The target was a bacterial acylphosphatase.

Target sequence: MKKCVHLHIQGLVQGVGFRYFVNKSARQHYLGGWVKNLPDGRVEVMAEGEELELQEFVSAMRKGSRFSTVQNVEVEWLPATNKFNHFQIID

Starting nanobody, numbered sequentially: QVQLQESGGGLVQPGGSLRLSCAASGSISSLSYMGWYRQAPGKQRELVAAISSSGRIIYADSVKGRFTISRDNAKNTVYLQMNSLKPEDTAVYYCTAVTFDGIEDYWGQGTQVTVSS

Folding the sequences together gives this model.
Amino acid sequence: MKKCVHLHIQGLVQGVGFRYFVNKSARQHYLGGWVKNLPDGRVEVMAEGEELELQEFVSAMRKGSRFSTVQNVEVEWLPATNKFNHFQIID
Amino acid sequence: QVQLQESGGGLVQPGGSLRLSCAASGSISSLSYMGWYRQAPGKQRELVAAISSSGRIIYADSVKGRFTISRDNAKNTVYLQMNSLKPEDTAVYYCTAVTFDGIEDYWGQGTQVTVSS
């Protein structure tokens, strides 16, 4: 079943290639949506796809990349909107 | 465990209004969102509207401007106000809820809405 997750990621997650890691992981899980840096140092993600793929994606976000330190991931589940055709990094 | 109880369905003429209610009980603090899906005969179940614990609201395009979802946190109840009803809105309407971990989906038994001239 398709769902959506809205994430706020805290830690050493800006300036370390984290958004590229997020984008790569999202594409590997066939997700649509976006990732962006927030002015307060967090990373915000909206991702939509199959529920099991989203669960694996969220687990990957909690682990982070080897150049980042993820301290917390706030997760909000939402129903799918079917409005995303691809995953992109936005500013 | 979460239990969902719908009410408010019925028969209405085109252009009429109905208000659906869904009362949640049990382990409700674990819920990420509540909402409404509908299923017409021979069709797949489709999203109608949802409201998250953070207050984010989502509508299907086919109901925007006609339906309004709201939540009464004191009663743990979600409402769907359906205005300007059309024959194509005829369906069984299901209340749904999803937990914060996304693993458990809860569904009510459904309430019939029939829009007929």
């Amino acid at each position: 079943m398709k769902k959506c997750v809205h994430l706020h990621i805290q830690g050493l997650v800006q300036g370390v290639g984290f958004r590229y890691f997020v984008n790569k992981s999202a594409r590997q899980h066939y997700l649509g949506g976006w990732v962006k840096n927030l002015p307060d140092g967090r990373v915000e993600v909206m991702a939509e796809g199959e529920e099991l793929e989203l669960q694996e994606f969220v687990s990957a976000m909690r682990k982070g990349s080897r150049f980042s330190t993820v301290q917390n991931v706030e997760v909000e589940w939402l129903p799918a909107t079917n409005k995303f055709n691809h995953f992109q990094i936005i500013d | 465990q979460v239990q969902l109880q719908e009410s408010g369905g019925g028969l209405v003429q085109p252009g009429g209004s109905l208000r659906l209610s869904c009362a949640a009980s049990g382990s409700i603090s674990s819920l990420s969102y509540m909402g409404w899906y509908r299923q017409a005969p021979g069709k797949q179940r489709e999203l109608v509207a949802a409201i998250s614990s953070s207050g984010r609201i989502i509508y299907a395009d086919s109901v925007k401007g006609r339906f309004t979802i709201s939540r009464d946190n004191a009663k743990n109840t979600v409402y769907l106000q359906m205005n300007s009803l059309k024959p194509e809105d005829t369906a069984v309407y299901y209340c749904t809820a999803v937990t914060f971990d996304g693993i458990e989906d809860y569904w009510g038994q459904g309430t019939q809405v029939t829009v007929s001239s």

All structures and binding effects here are model predictions, and experiments might show something different.

The first mutant changed R to F at position 56, in the nanobody's CDR2. The starting design, which served as the template, had no reliable pose, so R56 had no known partners. Modeling suggested that the binder lost affinity. It remained unplaced, leaving no contacts to explain why.

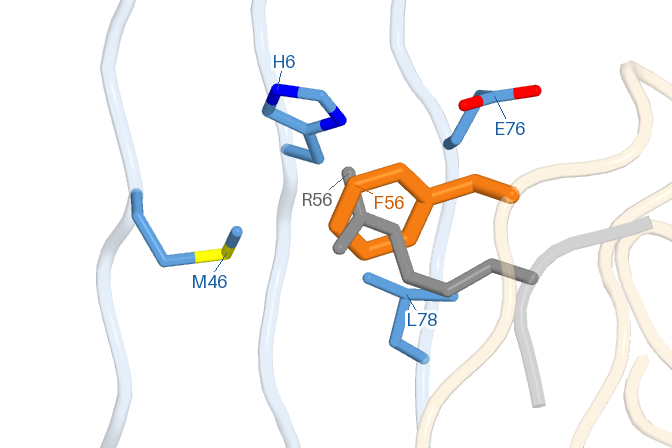
R to F at position 56 near target H6, M46, E76 and L78, with the old side chain gray, the new one orange and target residues blue. Each close-up shows one of several predicted models, with close polar atoms joined by dashes; only those that persist from model to model count as bonds in the text.

Next came Y to K at position 33, I to Y at 58 and D to N at 101, one in each CDR and none with known contacts. For this trio, predicted binding was lower. Again, no trustworthy pose emerged.

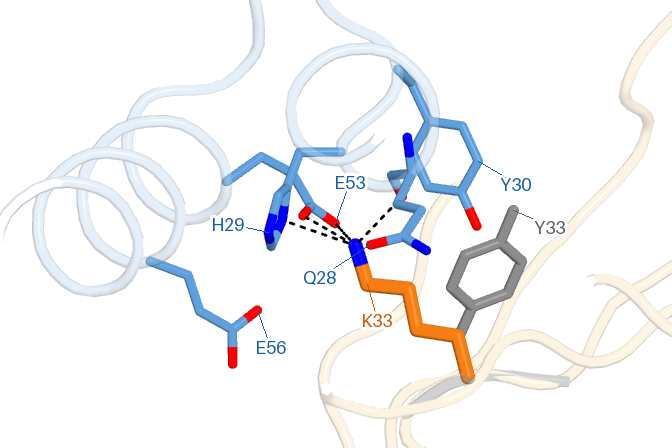
Y to K at position 33, with the template overlaid on the mutant's pose near target Q28, H29, Y30, E53 and E56.

Another mutant paired S to L at position 54 in CDR2 with G to A at 102 in CDR3, still without known partners. In this model, the pair appeared to leave the binder worse at binding, and its placement stayed uncertain.

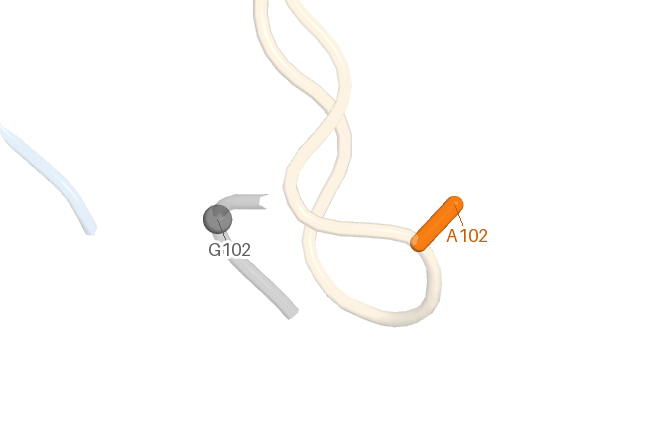
G to A at position 102, with the template overlaid on the mutant's pose and no target residue close enough to draw.

The same unplaced template then received S to R at position 53 and F to M at 100. Modeling suggested a gain in affinity, and this mutant became the template. It had a defined pose, in which R53 grazed target E76 and M100 grazed target V75 and W77. Such light contacts did not explain the gain, and neither mutation could be credited alone.

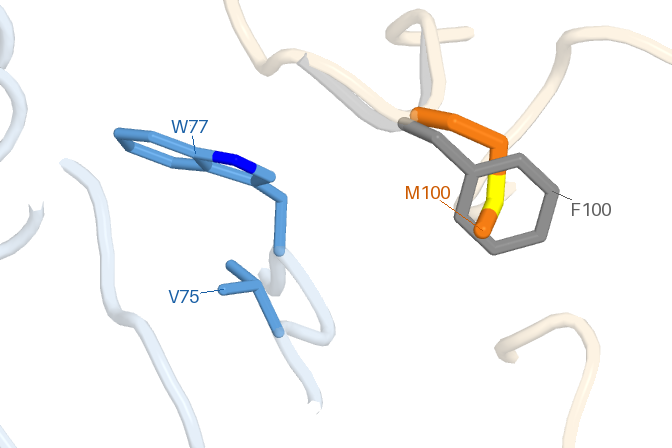
F to M at position 100 beside target V75 and W77.

In CDR2, A to N at position 50 was combined with S to N at 52. A50 had rested against target P79, while S52 had hydrogen-bonded to target E76. Predicted binding was much lower, and the pose was no longer reliable. Two larger amides may have crowded a closely fitting surface.

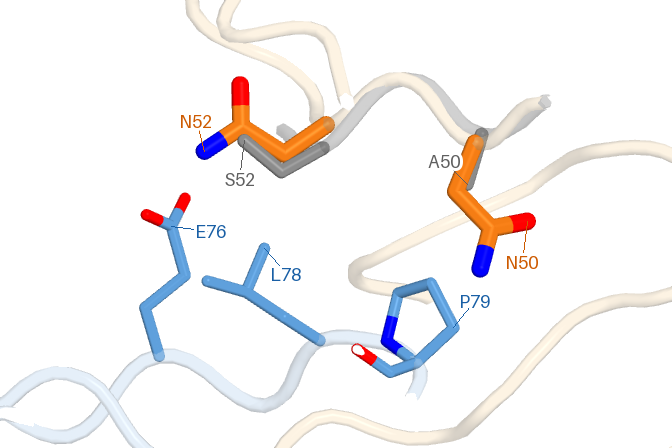
S to N at position 52 and A to N at 50, overlaid on the template's pose near target E76, L78 and P79.

The next mutant carried Y to R at position 33 and G to L at 102. Y33 had lain against target W77, L78 and P79, and the backbone of G102 had hydrogen-bonded to target K3. In this model, the binder appeared far worse at binding and had no settled pose. Putting a charge against a hydrophobic patch could have been responsible, as could adding bulk to the CDR3 loop.

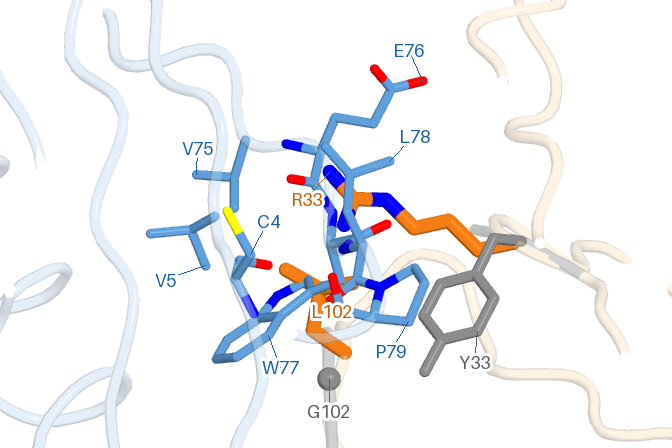
Y to R at position 33 and G to L at 102, overlaid on the template's pose near target C4, V5 and V75 through P79.

R to F at position 56 then returned on the current template, where R56 hydrogen-bonded to target H6 and leaned on L78. Modeling suggested that the binder gained affinity, and the mutation was kept. F56 nestled against target H6, M46 and L78, a largely nonpolar patch that plausibly suited an aromatic ring. Elsewhere, binder Y37 and D105 gained packing, while I58, V98 and D101 lost contacts. The same mutation had been unfavorable in the starting design, so its value apparently depended on the mutations at 53 and 100.

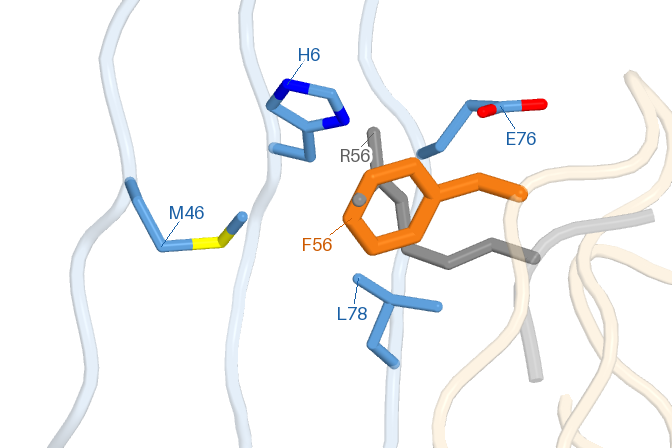
R to F at position 56 among target H6, M46, E76 and L78.

Three mutations followed: I to V at position 58, Y to S at 59 and I to V at 103. I58 had packed against target L78 and T81, Y59 had skimmed K83, and I103 had brushed K3, E51 and Q55. Predicted binding was higher, making this the template. V58 now met target P79 and T81, the backbone of S59 hydrogen-bonded to K83, and V103 kept the same light contacts. Binder S52 gained packing on target E76, while D105 lost its packing on M1. Smaller side chains may have let CDR2 settle closer, though none was tested alone.

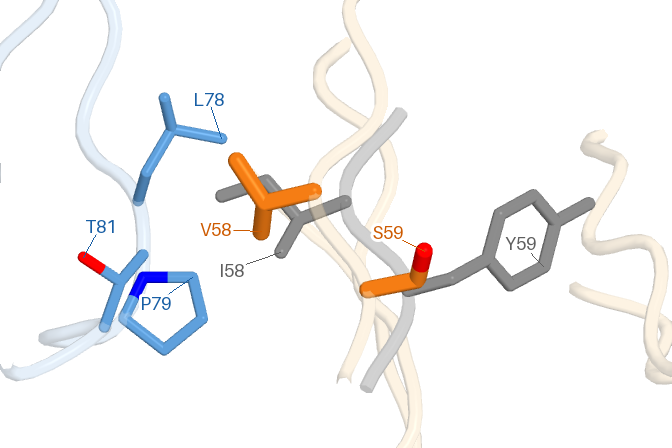
I to V at position 58 and Y to S at 59, near target L78, P79 and T81.

V to P at position 103 altered a CDR3 residue only loosely touching target K3, E51 and Q55. In this model, it appeared to leave the binder much worse at binding. P103 packed against target E51, Q55 and W77, but binder Y37, S52 and F56 lost their packing on P79, E76 and H6, respectively. Proline restricts the backbone and lacks an amide hydrogen, so it may have reshaped the loop and shifted the whole binder.

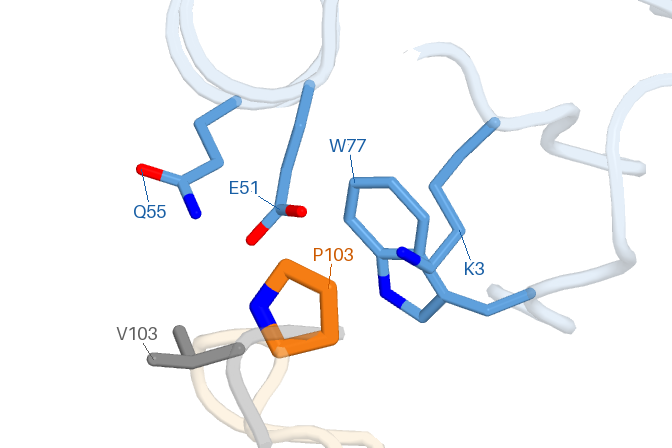
V to P at position 103 beside target K3, E51, Q55 and W77.

Another CDR2 mutant combined R to L at position 53, V to F at 58 and S to D at 59. The old residues had, in turn, grazed target E76, packed against P79 and T81, and made a backbone hydrogen bond to K83. Modeling suggested a large loss of affinity. L53 still grazed E76, but F58 kept only T81 and D59 had no lasting contact. The larger ring may have pushed this stretch away from the target's loop.

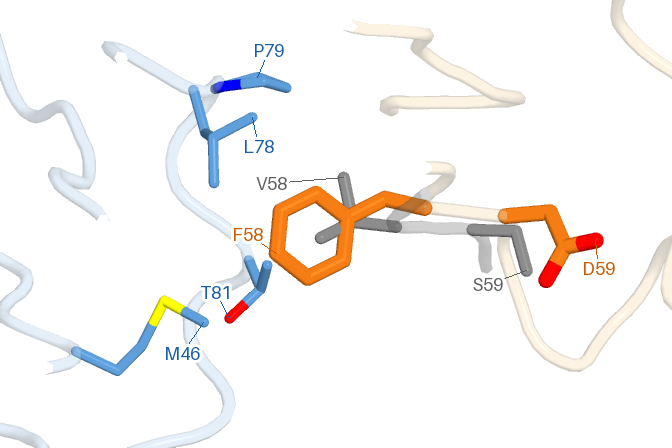
V to F at position 58 and S to D at 59, near target M46, L78, P79 and T81.

Next were S to K at position 32, D to Q at 101 and V to H at 103. S32 had hydrogen-bonded to the backbone of target W77, the backbone of D101 had bonded to Q55, and V103 had brushed K3, E51 and Q55. For this set, predicted binding was far lower, with no dependable pose. One possible cause was that a long lysine could not replace serine so close to the target's backbone.

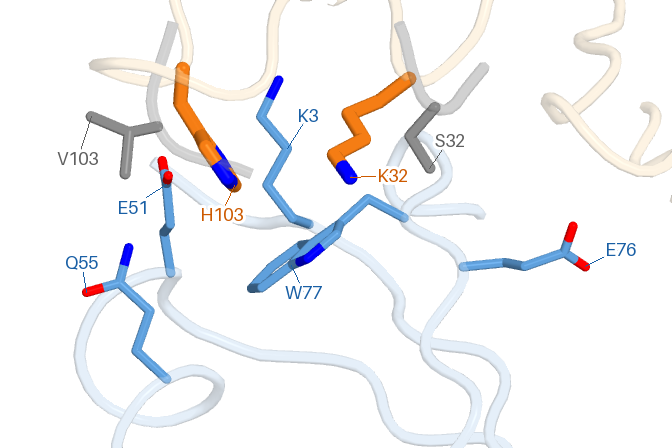
V to H at position 103 and S to K at 32, near target K3, E51, Q55, E76 and W77.

Y to R at position 33 was then combined with F to Y at 56 and S to F at 59. Y33 had covered target W77 through P79, F56 had sat on H6, M46 and L78, and S59 had bonded to K83. In this model, the binder appeared much worse at binding and could not be placed reliably. Both hydrophobic contacts had been given more polar side chains, a plausible cost, although F59 could also have contributed.

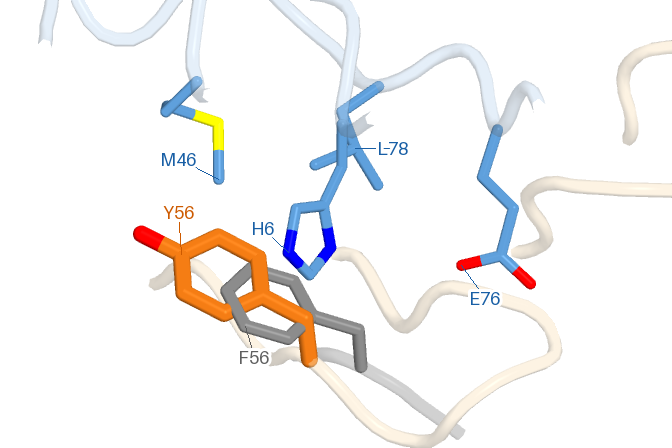
F to Y at position 56 beside target H6, M46, E76 and L78.

M to V at position 100 changed a residue whose backbone hydrogen-bonded to target W77. Modeling suggested that the binder retained about the same affinity, and the template kept M100. V100 made the same bond, probably because that bond did not involve the side chain.

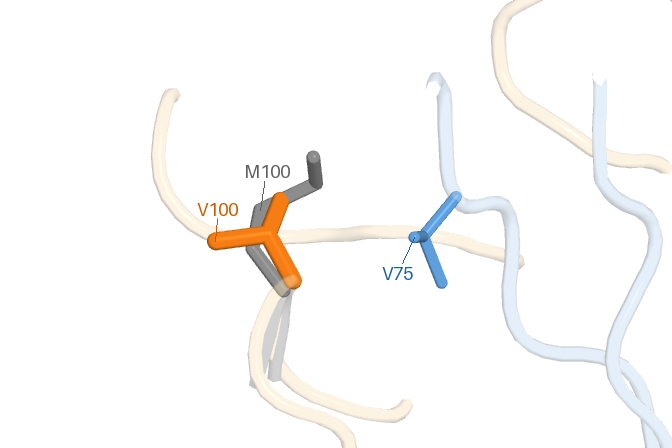
M to V at position 100 near target V75.

The following mutant had S to T at position 52, V to G at 98 and D to E at 105. S52 had hydrogen-bonded to target E76, and V98 had skimmed K3 and W77. D105 had formed a salt bridge with target K3 but also sat near the like-charged E51. Predicted binding was higher, and all three were carried forward. T52 kept the bond to E76 and added packing on L78, while binder V58 switched from target P79 to L78. G98 made no lasting contact, and E105 only brushed target M1 and K3. Threonine's extra methyl group and relief from charge repulsion may both have helped.

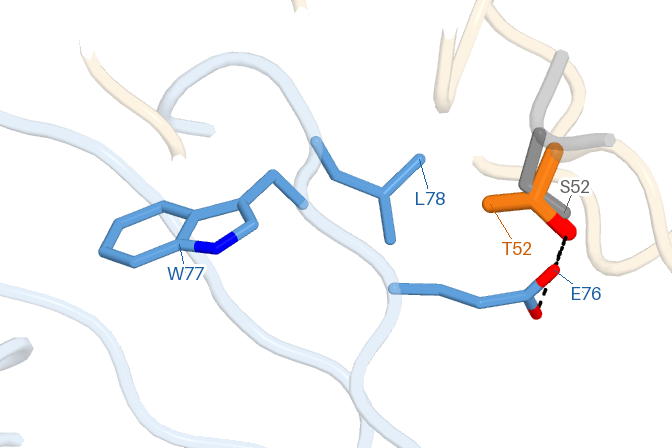
S to T at position 52 beside target E76, W77 and L78.

R to Y at position 53 and E to V at 105 replaced two peripheral residues, the first grazing target E76 and the second M1 and K3. In this model, the pair appeared to leave the binder better at binding, and it became the template. Y53 and V105 made the same faint contacts, so these offered no explanation.

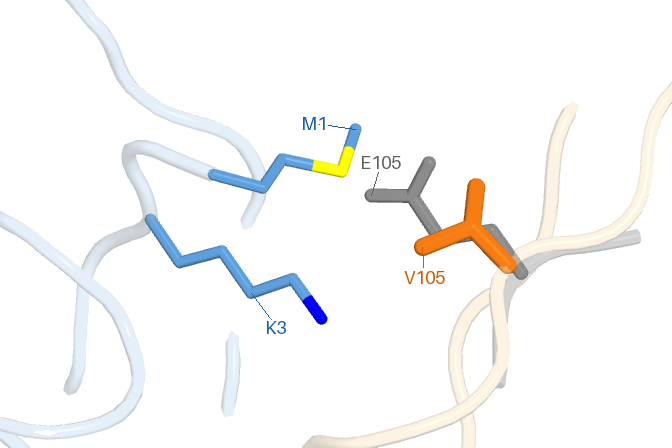
E to V at position 105 near target M1 and K3.

Then came S to N at position 32, S to K at 54 and F to W at 56. S32 had bonded to the backbone of target W77, S54 had bonded to E76 through both backbone and side chain, and F56 had packed against H6, M46 and L78. Modeling suggested a steep loss of affinity. N32 kept its bond and added one to target E76, while K54 gained a salt bridge with E74 but lost the side-chain bond to E76. W56 no longer packed on L78. The new polar contacts may not have made up for a poorer fit.

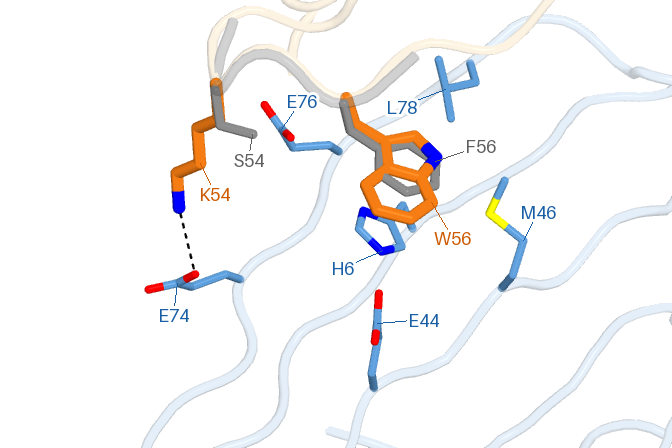
F to W at position 56 and S to K at 54, near target H6, E44, M46, E74, E76 and L78.

G to S at position 102 added a small side chain where the binder's backbone bonded to target K3. Predicted binding was much lower. S102 kept that bond, added hydrogen bonds to target K3 and E51, and packed on W77. However, its neighbors D101 and V103 lost their backbone bonds to Q55 and K3. The loop probably relied on a shape or close approach that glycine allowed.

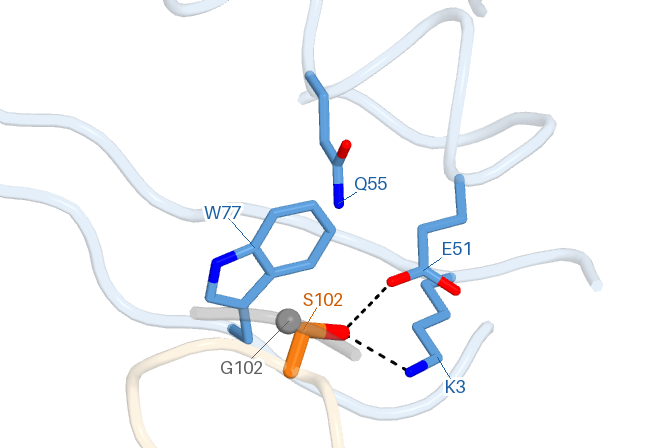
G to S at position 102 among target K3, E51, Q55 and W77.

T to K at position 52 and S to R at 54 replaced two hydrogen-bond partners of target E76, with T52 also resting on L78. In this model, the binder appeared far worse at binding and lost its reliable pose. Despite the acidic partner, long basic side chains probably fitted less well than short hydroxyl-bearing ones.

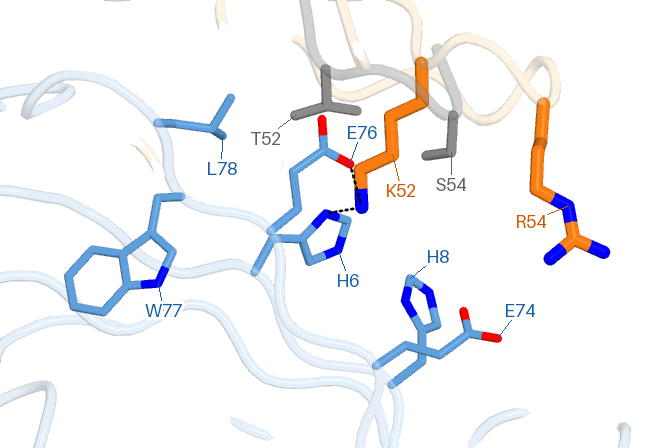
T to K at position 52 and S to R at 54, near target H6, H8, E74 and E76 through L78.

The best design was the template that gained Y53 and V105, which also carried T52, F56, V58, S59, G98, M100 and V103. It had a confidently modeled interface and was predicted to bind far better than the start.

Final sequence: QVQLQESGGGLVQPGGSLRLSCAASGSISSLSYMGWYRQAPGKQRELVAAITYSGFIVSADSVKGRFTISRDNAKNTVYLQMNSLKPEDTAVYYCTAGTMDGVEVYWGQGTQVTVSS

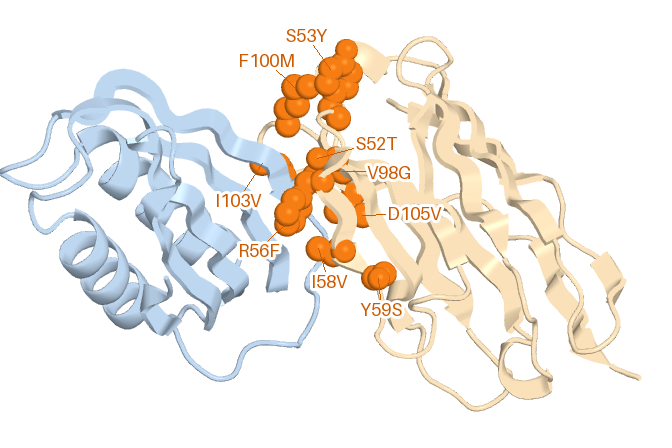
The final complex, with the target pale blue, the binder pale orange and side chains that differ from the start shown as orange spheres.

Overall, the predictions favored a binder that covered the target's strand and loop from E76 to K83. Binder Y33, Y37, L47, A50 and V58 provided a mostly hydrophobic surface for target W77, L78, P79 and T81, while phenylalanine at 56 suited H6, M46 and L78. Small hydroxyl-bearing residues suited the polar sites, with binder T52 and S54 at target E76 and S32 at the backbone of W77. Target K83 paired with binder D61 and the backbone of S59, despite the like charge of binder K64 nearby.

In CDR3, positions 100 to 103 bonded through their backbone to target W77, Q55 and K3. Position 100 accepted methionine or valine, but the predictions favored glycine at 102 and no proline at 103. They also argued against a positive charge at 33 and bulkier residues at 32, 50, 52, 54 or 58, though that evidence came from combined mutations. Extra contacts were not enough when they came at the expense of the existing packing and backbone bonds.